Target: ferric uptake regulation protein, from bacteria.

Target sequence: MSLPAVEVSQTPESKFREYLASRKTPQRFTDQKRVLVEHIFAQHEHFDAEQLIENLKAAKKRVSRATVYRTLSSLVDAGLLRRIELGSRTVFDHDYGYPAHDHLVCEQCGSMTEFQSEELEALLEKVSAQNQFRAESHTLVVRGVCSACNAARAARHRPVM

Starting minibinder: QWPDDELGRRVVAFLEATLGPPDYPYFDPDEAAMHRDAQAWARGRATRAQRRRLARLLERLMAEFDDLDPEERAILQSAIARNRQ

This is the structural model for those sequences.
């Protein structure tokens, strides 16, 4: 049996079950939560709640809107998802089974570009060590304007002759 | 312990966190009613019928979940009690 690709040899389901059991009022790992966890952690693309609801509907999975929103919130609180605010949009991601990535976000069209930098990782390790800090994760979002929107902006500002 | 306007705002915030933004155009009728009635109540403008519907719908929504923390439960139970009159 192959182990998960994550260095900590715990699956997201196992971690979420522990989180739910540890709540002040312990909570059940219901079938709807299982469906969500399986769906979310089988893919690596960023998503928002409405997209997830539509994807589950297309896959004929019976999960209520309320369960989706509350389970996403619980997964964030459990440390299994990151919530990224993009103006009026909220998107979620995770890096289970994959190398950590950071994001460039276009504030005009909302596109997200993943990037990975060994130099950034080394800098974060150095800063953490200098402060005797044990880093468990990081989230970096660079906000700006993508190349497509830059090109469209330049086209709009060309002088009318 | 919360004044009605503050409790109403907390209910509105709970519904947005639980059902999504209130301006979503395709809510089913009960979801739409919950948002409308909670907002009306928070503004002091809910009719008696809206208040009774809000209490009924919040009670049904609470029954869907075993994951309400104590503060959420207190907010919803208080709102239900005050709107049932």
């Amino acid at each position: 049996m192959s182990l998960p690709a994550v260095e900590v040899s715990q699956t997201p389901e196992s971690k979420f079950r522990e989180y739910l059991a540890s709540r002040k009022t312990p909570q059940r790992f219901t079938d709807q939560k299982r469906v969500l966890v399986e769906h979310i952690f089988a893919q690596h693309e960023h998503f928002d709640a409405e997209q997830l609801i539509e994807n589950l509907k297309a896959a004929k999975k019976r999960v209520s809107r309320a369960t989706v929103y509350r389970t996403l919130s619980s997964l964030v609180d459990a440390g299994l998802l990151r919530r990224i605010e993009l103006g009026s949009r909220t998107v979620f991601d995770h890096d289970y089974g994959y190398p950590a990535h950071d994001h460039l976000v276009c504030e005009q069209c909302g596109s997200m570009t993943e990037f990975q930098s060994e130099e950034l990782e080394a800098l974060l390790e150095k800063v953490s060590a200098q402060n005797q800090f044990r880093a468990e994760s990081h989230t970096l979002v660079v906000r700006g304007v993508c190349s497509a929107c830059n090109a469209a902006r330049a086209a709009r500002h060309r002088p009318v002759m | 312990q919360w004044p009605d306007d503050e409790l109403g705002r907390r209910v509105v915030a709970f519904l947005e966190a639980t059902l999504g933004p209130p301006d979503y155009p395709y809510f089913d009728p009960d979801e739409a009613a919950m948002h409308r009635d909670a907002q009306a109540w928070a503004r002091g403008r809910a009719t008696r019928a809206q208040r009774r519907r809000l209490a009924r719908l919040l009670e049904r929504l609470m029954a869907e979940f075993d994951d309400l923390d104590p503060e959420e439960r207190a907010i919803l139970q208080s709102a239900i009690a005050r709107n049932r009159q």

Every verdict on binding here comes from a prediction, and both the structures and the outcomes are computed rather than measured.

## Design 1

How does predicted affinity change with the binder substitutions D66Y/D67E?

Prediction: It falls, and the starting design remains the baseline. In the binder's loop, D66 forms salt bridges with target R28 and K33, and D67 forms one with target R70. The variant has no reliable pose. Tyrosine removes a charge and glutamate moves another farther out, so either could be responsible.

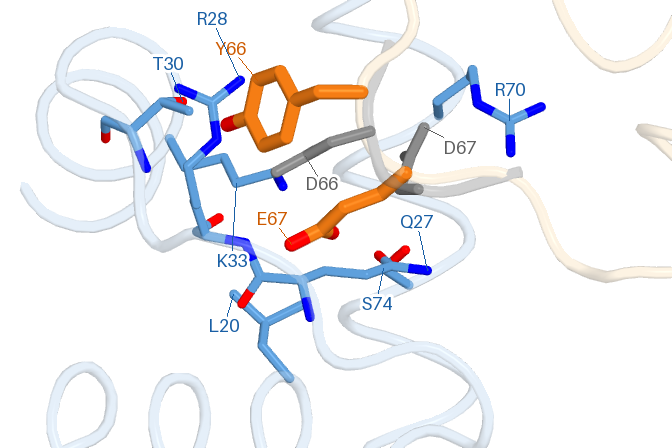
D66Y/D67E overlaid on the earlier pose, with old side chains gray, new ones orange and target residues, including R28, K33 and R70, blue. Throughout, dashed lines are the polar contacts of just the one model drawn; the text goes by what most predictions agree on, which may be fewer bonds.

## Design 2

L61M/E64Y: keep or toss, as far as binding goes?

Prediction: Either, since predicted binding is about the same; the baseline stays. In the binder's third helix, M61 gives up a faint contact with target A66, while Y64 hydrogen bonds to target Q32 and T67. Binder T18 also gains a hydrogen bond to target R70, yet the added bonds bring no clear advantage.

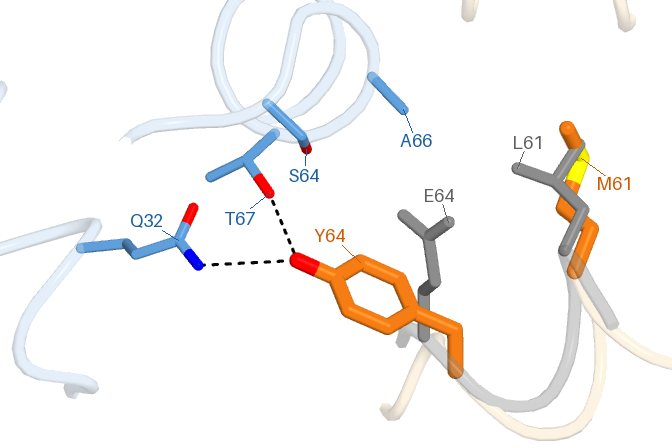
L61M/E64Y beside target Q32, S64, A66 and T67.

## Design 3

Is there any binding benefit from F27L?

Prediction: Yes, a predicted benefit, and F27L joins the baseline. This loop phenylalanine only grazes target R65, whereas leucine packs against it. The smaller, branched side chain may fit better along the arginine's hydrocarbon stem.

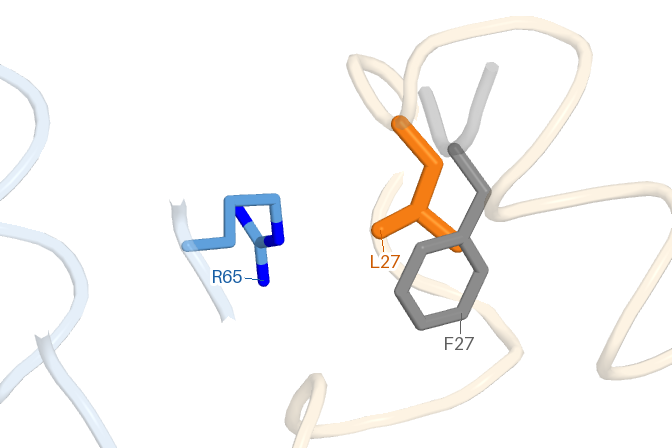
F27L beside target R65.

## Design 4

How should F65R/D67L rank against the baseline?

Prediction: Far below it. Binder F65 rests against target A66 and R70, and binder D67 pairs with that same arginine. The variant cannot be placed with confidence. Adding a positive charge while removing a negative one plausibly suits this basic patch poorly, though the two effects cannot be separated.

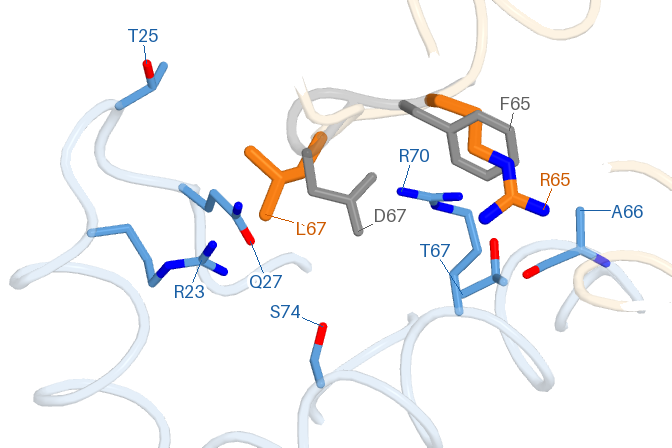
F65R/D67L overlaid on the earlier pose, near target Q27, A66 and R70.

## Design 5

Where does L61E land relative to the baseline?

Prediction: Far below it, with no dependable pose. Binder L61 only brushes target A66, so lost contacts hardly explain the drop. Since methionine is tolerated here in design 2, the third helix may need a nonpolar residue at this position for its own packing.

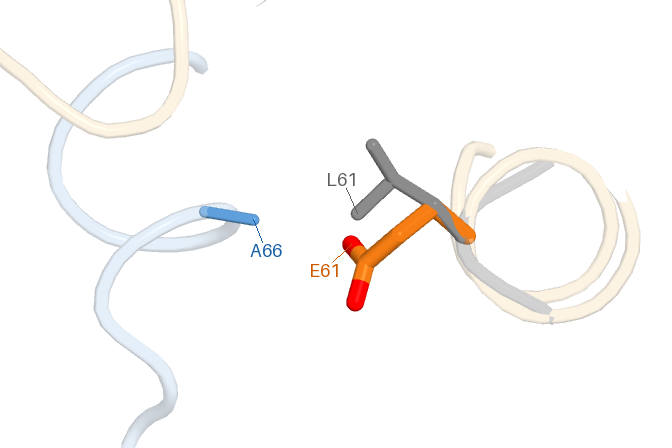
L61E overlaid on the earlier pose, near target A66.

## Design 6

True or false: L19W would cost the binder some of its binding.

Prediction: True, predicted binding weakens. L19, in the binder's first helix, packs against target A66 and hydrogen bonds through its backbone to target R65. The variant's pose is uncertain, but tryptophan may be too bulky to allow such a close approach.

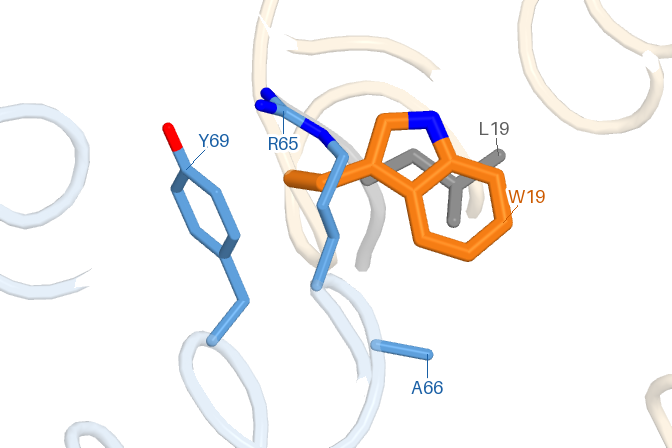
L19W overlaid on the earlier pose, near target R65, A66 and Y69.

## Design 7

What happens to predicted affinity with A17W/D66T?

Prediction: It falls sharply, and no trustworthy pose emerges. Binder A17, in the first helix, lightly touches target Y69, while binder D66 engages target K33 and the backbone of target R28. Tryptophan may crowd the interface, and threonine cannot form a salt bridge; either or both could matter.

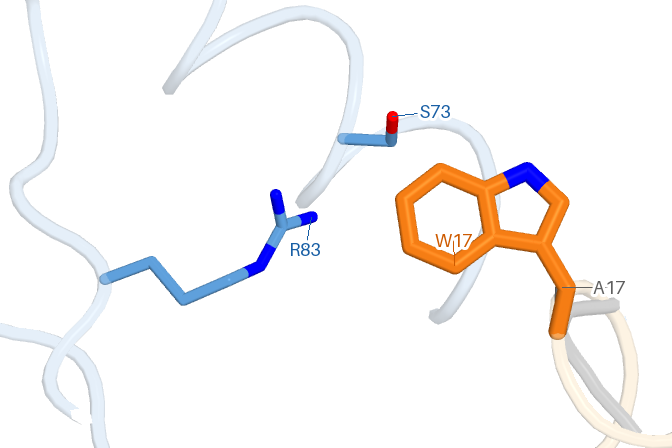
A17W overlaid on the earlier pose, near target S73 and R83.

## Design 8

For binding, is W2L/E31D one to keep or to toss?

Prediction: Either; predicted binding hardly moves, and the baseline stays. Binder position 2 has no lasting target contact with either side chain. In the second helix, D31 keeps the salt bridge that E31 makes with target R65 but loses the packing, which suggests that this packing is dispensable.

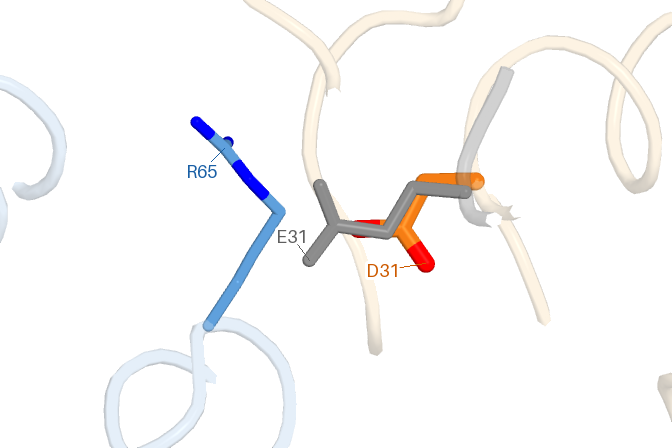
E31D beside target R65.

## Design 9

Does Y24R/E72D bring any binding benefit?

Prediction: None; it is a large predicted liability. Binder Y24, in a loop, lies against target E50, and binder E72, in the fourth helix, forms a salt bridge with target R70. Arginine might seem a natural partner for E50, but the variant has no reliable pose. Repulsion from nearby target R65 and aspartate's shorter reach are both possible causes.

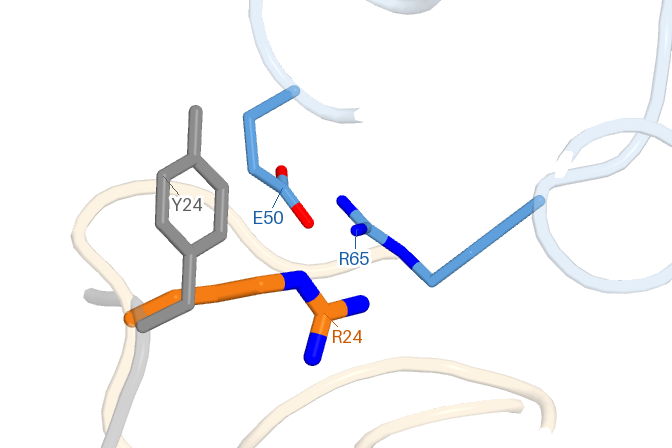
Y24R beside target E50 and R65.

## Design 10

How does Y24A/L27A rank against the baseline in binding the target?

Prediction: Far above it, and both alanines are carried forward. Binder A24 only skims target E50 and R65, and A27 makes no steady contact. Binder Y26 now packs against target R65, binder E31 loses its contacts with that arginine, and binder T18 gains a hydrogen bond to target R70.

Trimming the loop may let it settle with Y26 against the target, making the earlier leucine contact unnecessary. Neither alanine can be credited alone.

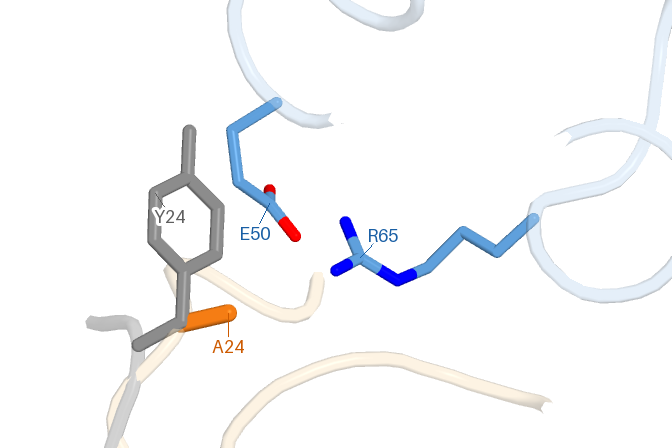
Y24A beside target E50 and R65.

## Design 11

Relative to the baseline, where does P21I/D66E land?

Prediction: Far below it, without a credible pose. In this baseline both loop residues make only light contact, P21 with target E50 and Y69, and D66 with target Q27, R28 and K33, so the contacts explain little. Charge is conserved, which points tentatively to proline's rigidity or aspartate's length.

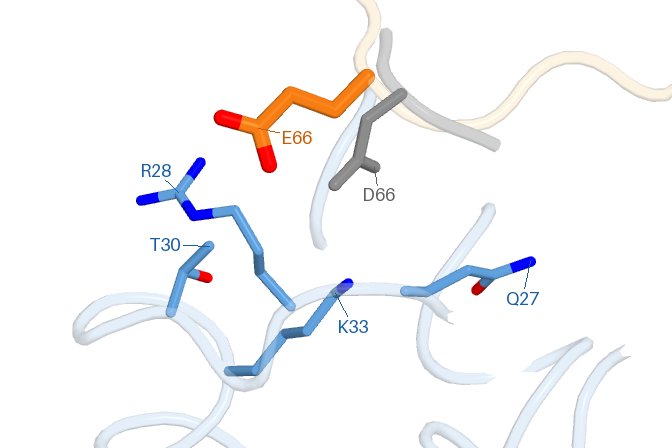
D66E overlaid on the earlier pose, near target Q27, R28 and K33.

## Design 12

True or false: A24P would cost some binding.

Prediction: True, some predicted binding is lost. Proline drops alanine's faint contacts with target E50 and R65, and binder T18 loses its hydrogen bond to target R70. New contacts from binder E31 to target R65 and from binder E64 to target S64 do not compensate. Proline's constrained backbone may reshape the loop unfavorably.

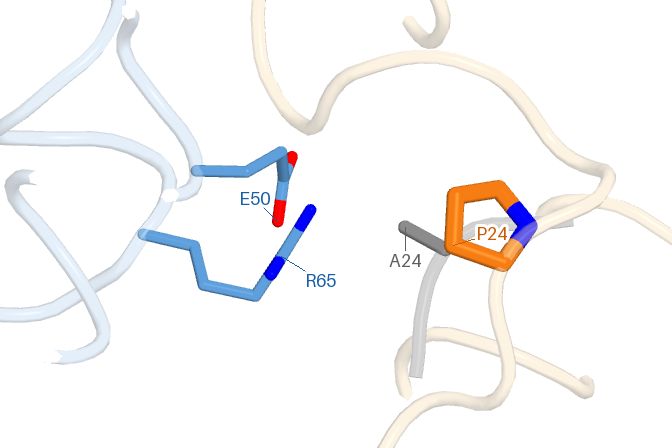
A24P beside target E50 and R65.

## Design 13

What does T18G do to predicted affinity?

Prediction: It lowers it. Binder T18 packs against target A66 and R70 and hydrogen bonds to R70, whereas glycine only grazes target R65, A66 and Y69. The missing side chain is a likely cause, and glycine may also loosen the first helix.

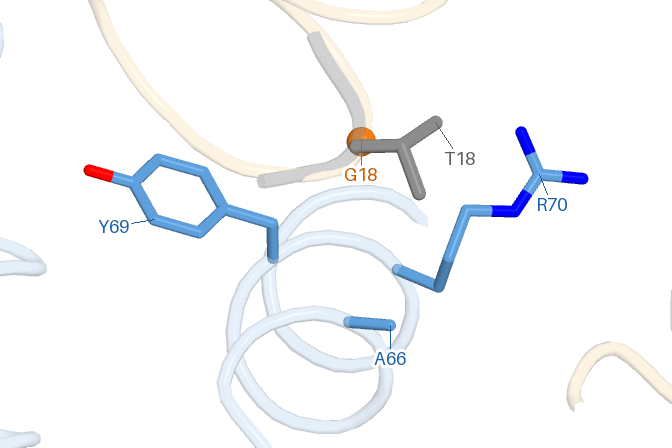
T18G beside target A66, Y69 and R70.

## Design 14

T18V: keep or toss?

Prediction: Either, as predicted binding is about level; the baseline keeps threonine. Valine lacks the hydroxyl to bond with target R70 and makes only light contact with target R65, A66, Y69 and R70. It does share threonine's small, branched shape, which may matter more than the hydrogen bond.

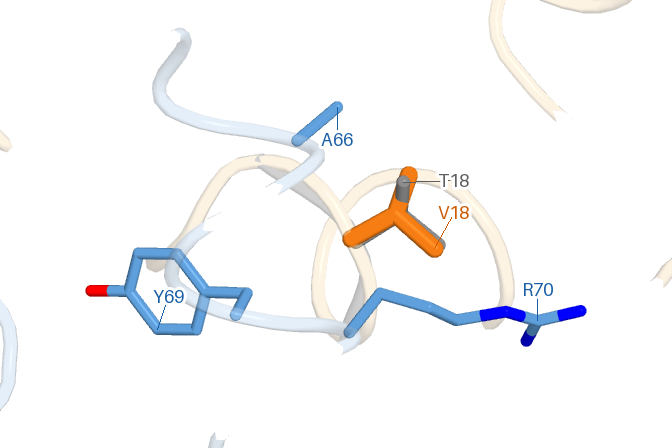
T18V beside target A66, Y69 and R70.

## Design 15

Any binding benefit from E72D?

Prediction: None; it is a predicted liability. The salt bridge from binder E72 to target R70 dwindles to a slight touch, and binder T18 loses its hydrogen bond to the same arginine. Aspartate has the same charge but is one carbon shorter, apparently too short to pair well.

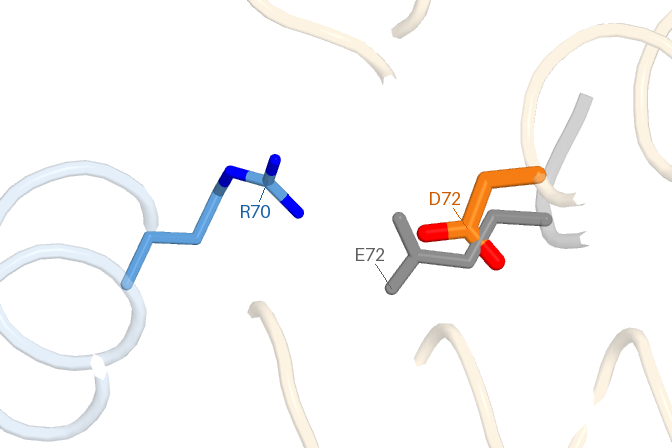
E72D beside target R70.

## Design 16

How should A17S/T18M be ranked against the baseline?

Prediction: Below it. Binder S17 brushes target Y69 just as alanine does, and M18 keeps the packing against target A66 and R70 but loses the hydrogen bond. Valine does without that bond, so methionine's length and flexibility, or serine's weaker preference for helices, are likelier explanations.

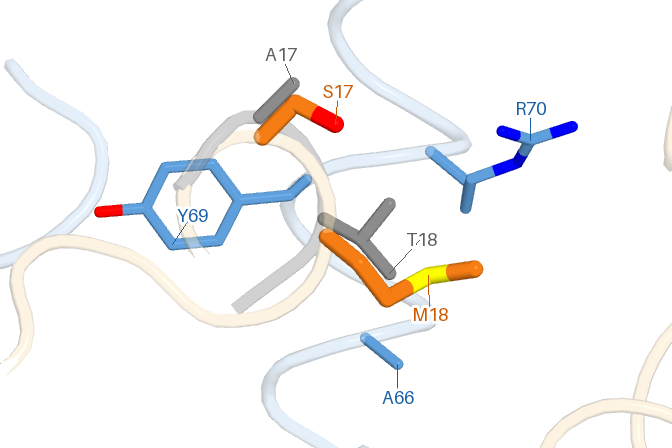
A17S/T18M beside target A66, Y69 and R70.

## Design 17

Where does F65I/D67R land relative to the baseline?

Prediction: Above it, and both substitutions are carried forward. Binder I65 still packs against target R70, though no longer against A66. Binder R67 gives up aspartate's bonds to target R70; it hydrogen bonds to the backbone of target P26, bonds through its own backbone to target Q27, and lies against Q27 and R28. Binder T18 loses its hydrogen bond to target R70.

The new contacts may outweigh the like charge of nearby target R28, but isoleucine could also account for the gain.

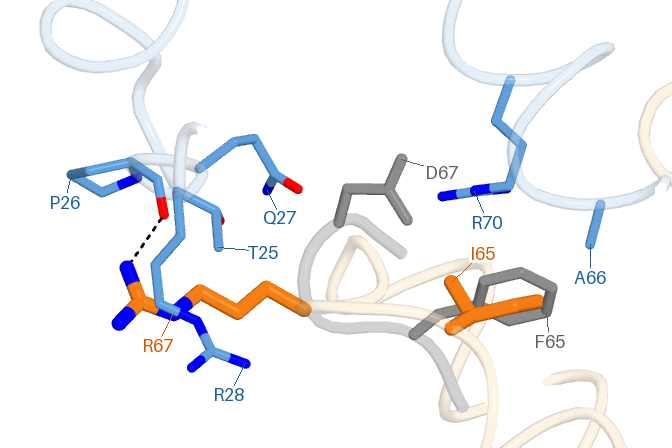
F65I/D67R beside target P26, Q27, R28, A66 and R70.

## Design 18

True or false: I65R/D69E would cost the binder some of its hold on the target.

Prediction: True, predicted binding drops. Arginine at binder position 65 loses isoleucine's packing against target R70. In the same loop, E69 gains a salt bridge with target R23, but binder D66 loses its bridge to target R28, and binder R67 stops packing there. Both designs with arginine at 65 fare worse, hinting at a nonpolar preference, though neither tests it alone.

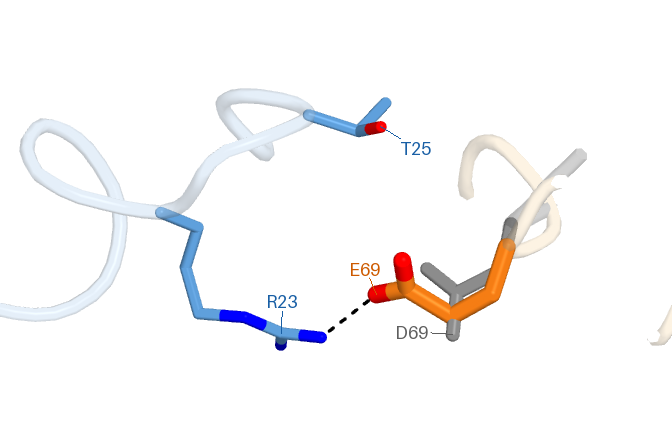
D69E beside target R23 and T25.

## What this target wants

The best design overall is design 17, which carries Y24A/F27A/F65I/D67R relative to the start and ranks far above it in predicted binding.

Final sequence: QWPDDELGRRVVAFLEATLGPPDAPYADPDEAAMHRDAQAWARGRATRAQRRRLARLLERLMAEIDRLDPEERAILQSAIARNRQ

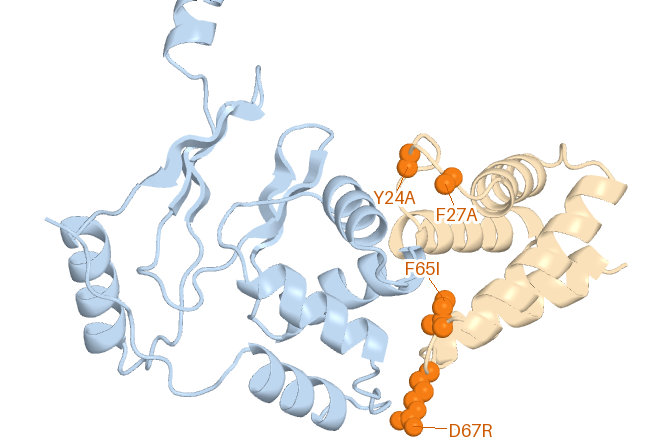
The final complex, with the target pale blue, the binder pale orange and side chains that differ from the start as orange spheres.

The final interface is confidently modelled and centers on a basic target surface. The predictions favor binder acids of suitable length: D66 for target R28 and K33, and E72 for target R70. Around target A66 and R70, they favor a small, branched threonine or valine at binder position 18, leucine at 19 and a nonpolar residue at 65. They also favor alanines together at 24 and 27, with binder Y26 and E31 against target R65. Charge matching has its limits, since binder R67, introduced with I65, is favored along target P26 to R28.

The predictions argue against glycine at binder position 18, tryptophan at 19, proline at 24, glutamate at 61 and aspartate at 72. Replacing D66 or putting arginine at 65 also looks unfavorable, although that evidence comes only from paired substitutions.